# Designing a minibinder for a thioesterase, swap by swap

The surface this minibinder covers, on a thioesterase from an Actinomycetota bacterium, is an exposed strand beside a short stretch of helix, with loops at either end. One binder strand pairs with the target's strand, while a binder helix lies alongside.

Target sequence: METFRGIVRPNEIDQMGHMNVAYYVDKFDHGSWGFFGEIGMDAAWMVEHHRGMMAVDQHIKYRAELVAGDRVIVTTDVLGLTEKTIRILHTMTNIGTGNVAATAEMVAVFVDLDNRSGLPLPPDVRAVVERLRDTK

Starting binder: HDDDETLTWRFRFKNGATLTLTAERGDDDDDDDDDDSFSLAEWRLSFPADSAPSPEAFREIQDFANRMMDAGMSGRFDEFRRLAARFQAEVVN

At the start, binder residues 41, 43, 45 and 47 make backbone hydrogen bonds with the target's Y62, I60, Q58 and V56. The binder helix reaches from the target's M54 across V25, A22 and V21 to a polar corner around D14 and N20.

Nothing here has been measured: every structure and outcome comes from a computer prediction. Each design is built on, and compared with, the best one so far, called the baseline.

Design 1. The variant with A41→T, W43→Q and D70→Q is predicted to bind the target better. On the binder helix, D70 sat near the target's D14, two negative charges together. Neutral Q70 hydrogen-bonds to D14, N20 and the backbone of V21, and packs against the latter two. On the strand, T41 keeps its backbone bond, while Q43 gives up the tryptophan's packing on target Q58 and Y62 but retains its hydrogen bonds. Relief of repulsion is a plausible cause, though no swap is tested alone. All three enter the baseline.

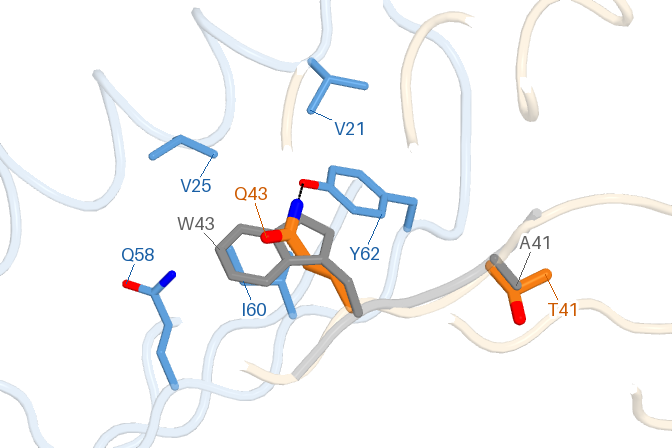
W43→Q and A41→T near target Q58, I60 and Y62, with old side chains gray, new ones orange and target residues blue. Each close-up shows one of several predicted models, with close polar atoms joined by dashes; the text follows the consensus of the predictions, so the two can differ.

Design 2. T41→F with E42→I is likely a setback. F41 adds packing against the target's Y62, but I42 loses the glutamate's hydrogen bond and packing with target H59, touching only K61. An acid may simply suit that histidine and lysine better than a hydrocarbon does.

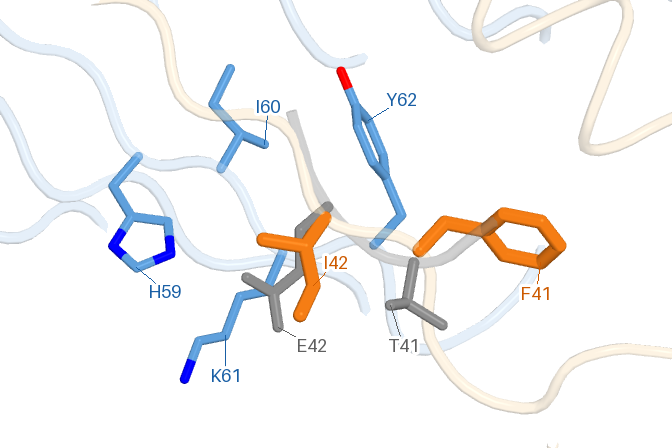
E42→I and T41→F beside target H59, K61 and Y62.

Design 3. With A52→D and N66→P, predicted affinity declines sharply. In the binder's loop, D52 rests against target R116 but loses the alanine's backbone bond to it and its contact with M54. P66 still touches target V21, yet proline tends to distort a helix. That could explain why binder M69 leaves target V21 and Y62, and Q70 loses its bond to D14.

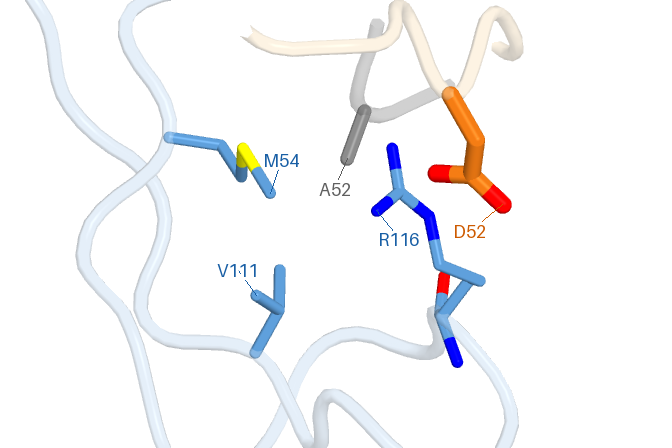
A52→D among target M54, V111 and R116.

Design 4. The model's verdict on E42→K, D50→I and Q62→L is strongly detrimental. K42 loses target H59 and puts a positive side chain against K61. Binder L62 still packs on target V25 but cannot replace the glutamine's hydrogen bond to Q58. Position 50 makes no lasting contact either way, so the lost polar bonds are the most visible suspects.

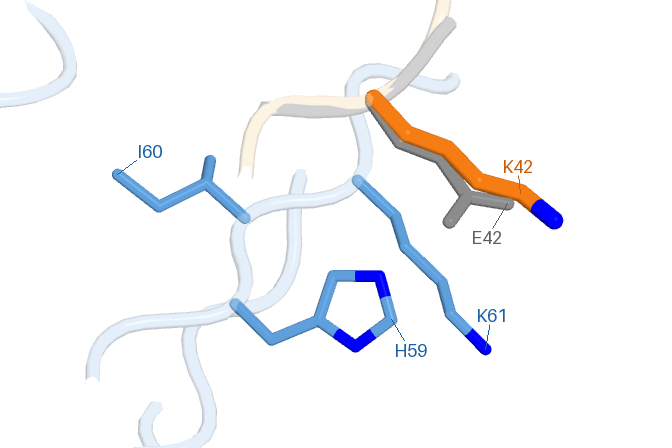
E42→K facing target H59, I60 and K61.

Design 5. Combining L45→Y and M73→E is expected to leave the binder much less able to bind. Y45 keeps the backbone bond to target Q58 and adds packing there, but binder Q62 loses both Q58 and V25, perhaps crowded by the ring. E73 retains target V21, gives up Y62 and brings a negative charge near D14.

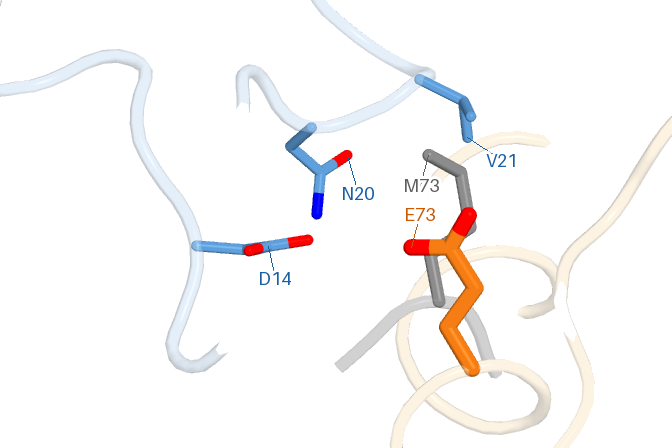
M73→E near target D14, N20 and V21, with the old binder laid onto the new pose.

Design 6. Q43→T plus N66→L is likely a major setback. The shorter T43 keeps its backbone bond to target I60 but loses the packing there and the hydrogen bond to Y62. L66 touches target A22 as well as V21, yet elsewhere on the helix Q70 loses its bonds to D14 and N20, and binder Q62 slips off V25. The extra hydrophobic contact apparently cannot compensate.

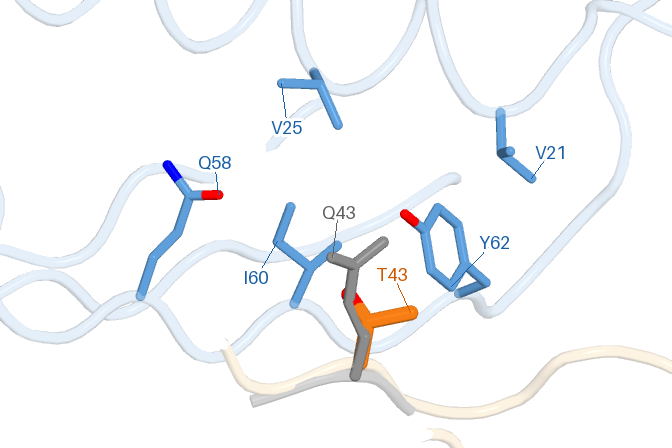
Q43→T with target V21, Q58, I60 and Y62.

Design 7. For L45→I, A52→V and M69→G, computed affinity declines. I45 preserves the strand pairing, and V52 trades target M54 and a backbone bond to R116 for packing on V111 and R116. G69 has no side chain to cover the target's V21 and Y62, and binder N66 and Q70 lose V21 too. Uncovering that hydrophobic patch is a probable cost.

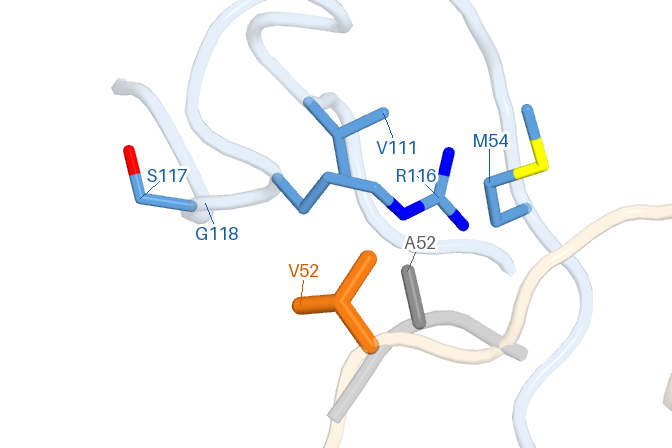
A52→V beside target M54, V111 and R116.

Design 8. The prediction for R44→N with L45→N comes back as highly detrimental. Both asparagines find hydrogen bonds to target Q58, but the arginine's salt bridge with D57 disappears, and binder N66 and Q70 stop packing on V21. The new bonds seem a poor exchange for a charge pair and a leucine that may help support the binder's fold.

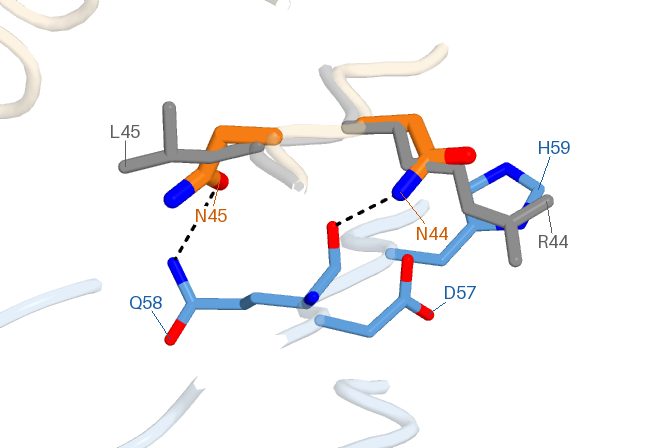
R44→N and L45→N along target D57, Q58 and H59.

Design 9. The Q43→G, F47→L and Q70→W variant is predicted to be far less able to bind. The model cannot place it reliably, so there are no new contacts to read. The swaps alter side chains that engaged target I60 and Y62, V56, and the D14 corner, and any of them could be responsible.

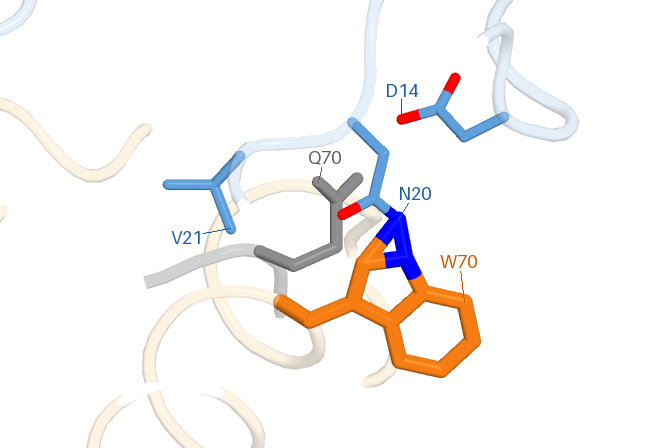
Q70→W with target D14, N20 and V21.

Design 10. F58→Y together with Q62→F is likely a step backward. Binder Y58 shifts from packing on target A55 to bonding with its backbone and touching M54. Binder F62, however, only grazes target Q58, losing the glutamine's hydrogen bond and its contact with V25. As in design 4, a hydrophobic replacement removes a bond that may help seat the helix.

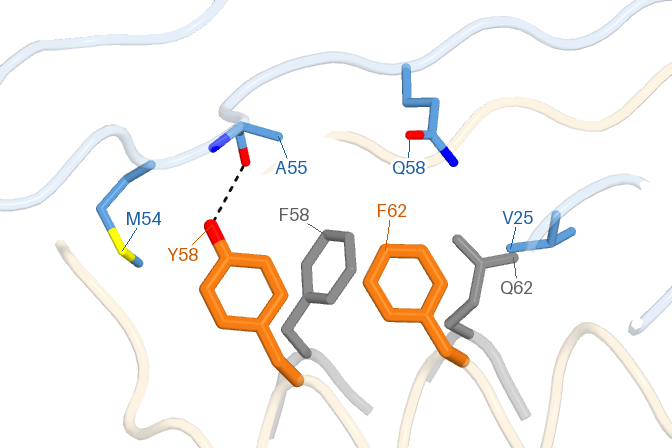
F58→Y and Q62→F near target V25, M54, A55 and Q58.

Design 11. With Q43→R, P53→L and M69→Y, modelled affinity falls steeply. R43 keeps only the backbone bond to target I60, and Y69 touches V21 but no longer Y62. L53 picks up target M54 as binder A52 lets it go. Binder Q62 also loses V25 and Q58, suggesting that the bulkier side chains disturb how the helix lies.

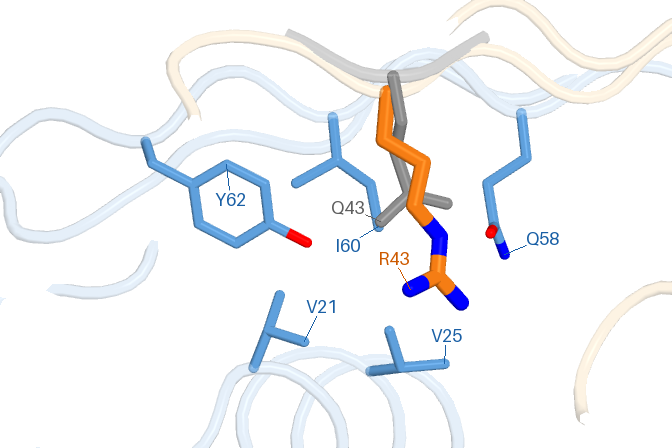
Q43→R among target V21, Q58, I60 and Y62.

Design 12. The computed verdict on N66→D and Q70→D is detrimental. D66 packs on target V21 and A22, but restoring D70 removes the glutamine's hydrogen bonds and puts an acid back beside D14. This supports a role for Q70 in design 1, although the accompanying swap prevents a clean test.

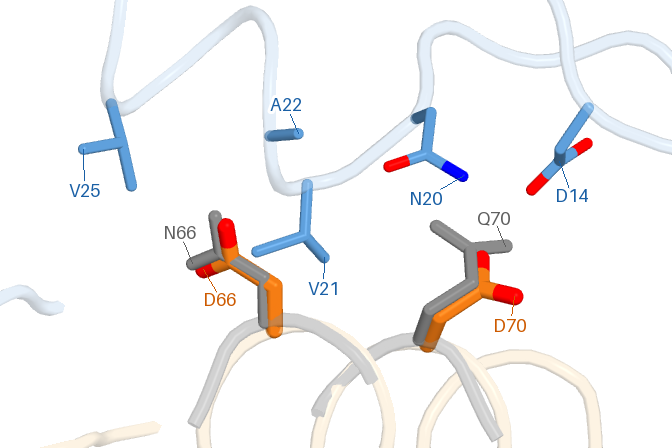
Q70→D and N66→D facing target D14, N20, V21 and A22.

Design 13. The S51→T, A52→I and N66→Q variant is expected to bind about as well as the baseline. T51 brushes target V56. I52 keeps M54 and reaches V111 and S117, though without the backbone bond to R116, and Q66 extends from V21 to A22 and V25. The broader contact brings no evident gain, and the baseline stays.

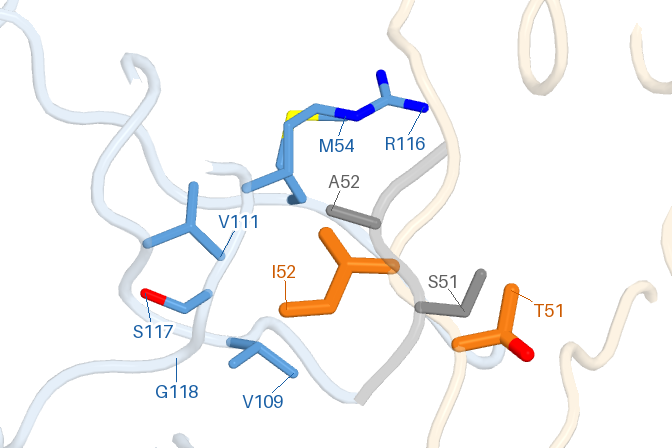
A52→I and S51→T near target M54, V111, R116 and S117.

Design 14. L45→M with P53→E is likely a loss. M45 makes the same backbone bond to target Q58 as leucine did. E53 loses the proline's backbone bond to R116 and hardly reaches M54, which binder A52 also releases. Proline may have held this loop in a useful shape.

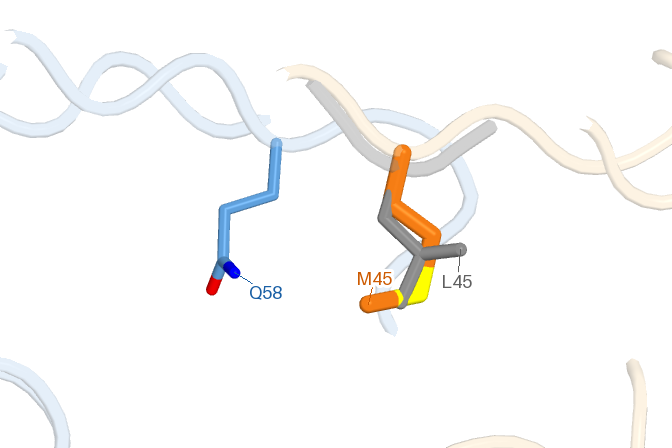
L45→M opposite target Q58.

Design 15. For E42→A, Q43→L and L45→F, predicted affinity drops heavily. The backbone bonds at 43 and 45 survive, but A42 loses target H59, and L43 loses its side-chain contacts with I60 and Y62. On the helix, binder Q62 and Q70 shed their bonds to Q58 and the V21 backbone. Strand pairing alone appears insufficient.

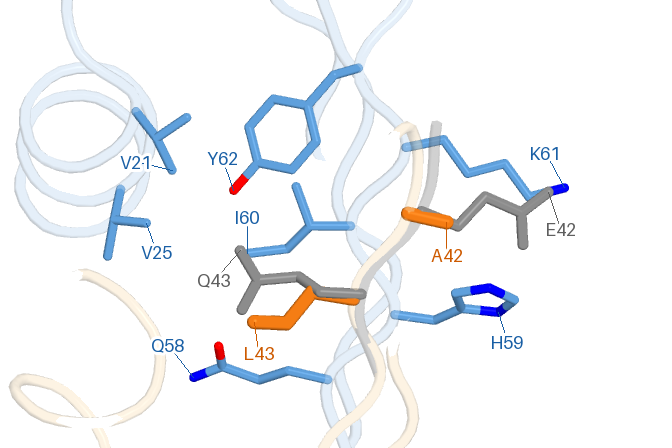
Q43→L and E42→A along target H59, I60, K61 and Y62.

Design 16. The model judges D50→L with Q70→S unfavorable. L50 only skims target K84. S70 still hydrogen-bonds to N20 but misses D14 and V21. Since serine is uncharged, this hints that position 70 needs glutamine's reach as well as its neutrality.

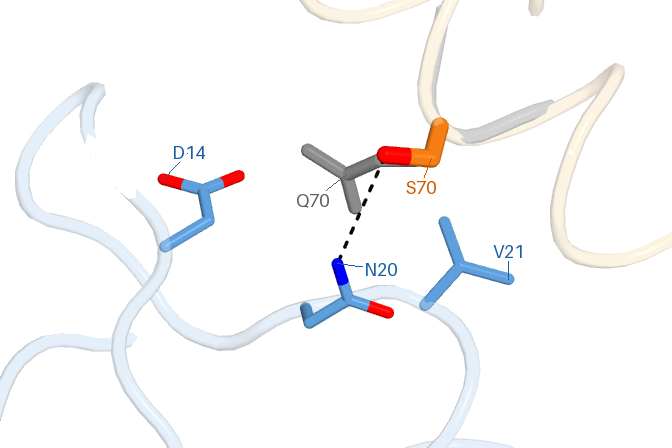
Q70→S beside target D14, N20 and V21.

Design 17. Introducing Q43→K, R44→Q and S54→D is predicted to leave the binder less able to bind. K43 keeps the hydrogen bonds to target I60 and Y62 but not the packing on I60. Q44 stays against H59 and loses the salt bridge to D57. Binder D54 turns a faint contact with target R116 into a new salt bridge, which seems not to repay the losses along the strand.

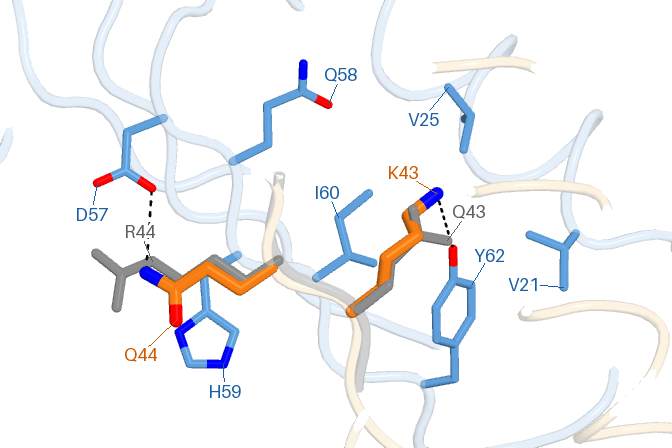
Q43→K and R44→Q with target D57, H59, I60 and Y62.

Design 18. M73→R with S74→E is likely an improvement. R73 gives up target Y62 but still packs on V21, and its charged tip forms a salt bridge with E65. E74 packs on target D14 and M16, which serine scarcely reached. The gain comes despite E74's like charge near D14 and Q70's loss of its N20 bond and V21 packing. The salt bridge is an attractive explanation, though neither swap is isolated. Both join the baseline.

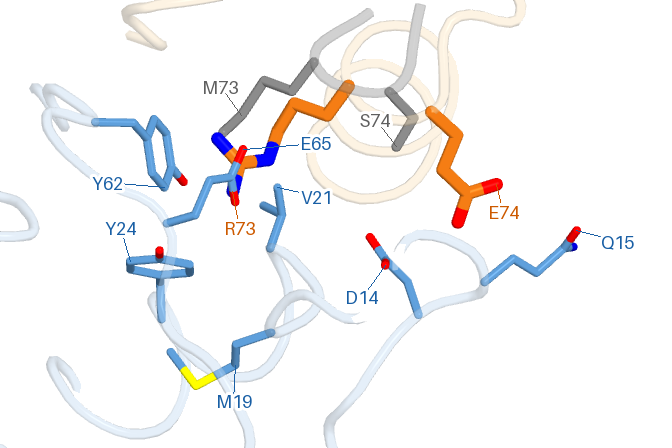
M73→R and S74→E near target D14, V21, Y62 and E65.

Design 19. With E42→P and R73→N, computed affinity declines sharply. P42 loses the bond to target H59 and the packing on K61. Proline fits strands poorly, which may be why neighboring T41 loses its backbone bond to target Y62. N73 forfeits the E65 salt bridge and only grazes M16 and V21.

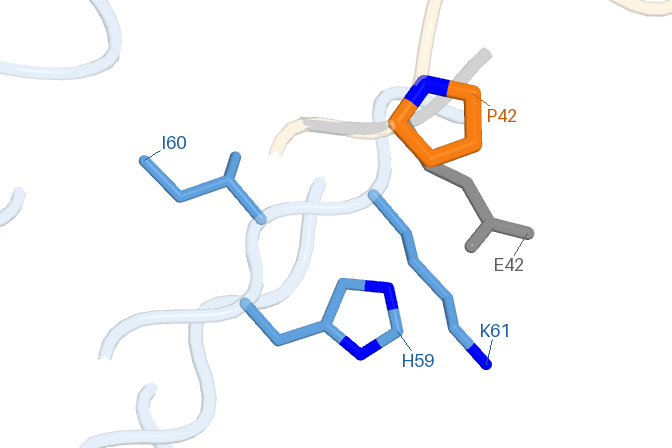
E42→P against target H59, I60 and K61.

Design 18 is the best overall, predicted to bind better than the start and with a confidently modelled interface. It carries A41→T, W43→Q, D70→Q, M73→R and S74→E.

Final binder: HDDDETLTWRFRFKNGATLTLTAERGDDDDDDDDDDSFSLTEQRLSFPADSAPSPEAFREIQDFANRMMQAGREGRFDEFRRLAARFQAEVVN

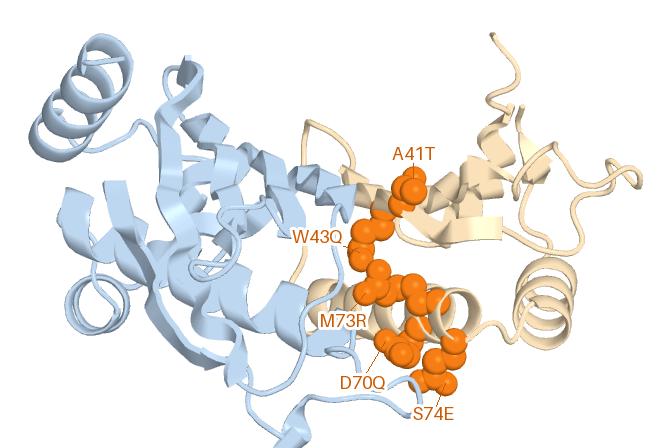
The final complex, with the target pale blue, the binder pale orange and side chains that differ from the start as orange spheres.

What does this target want? Because swaps always come in groups, the preferences are inferences. The predictions favor a binder strand paired through positions 41, 43, 45 and 47, with side chains matched to the target: an acid at 42 for H59 and K61, glutamine at 43 for I60 and Y62, and arginine at 44 for D57. They also favor keeping L45, although its contacts do little to explain why.

On the binder helix, they favor glutamine at 62 for target Q58 and V25, methionine at 69 over V21 and Y62, and a long, neutral hydrogen-bonding side chain at 70 for the D14 corner. Arginine at 73, reaching target E65, does well in partnership with E74. Binder positions 51, 52 and 66 tolerate somewhat larger side chains, at least in the combination T51, I52 and Q66.

The predictions argue against proline at binder positions 42 or 66, glycine at 43 or 69, and acids at 70 or 73, though the acid at 74 is accommodated. Above all, they discourage trading the polar side chains at 42, 43 and 62 for hydrophobic ones.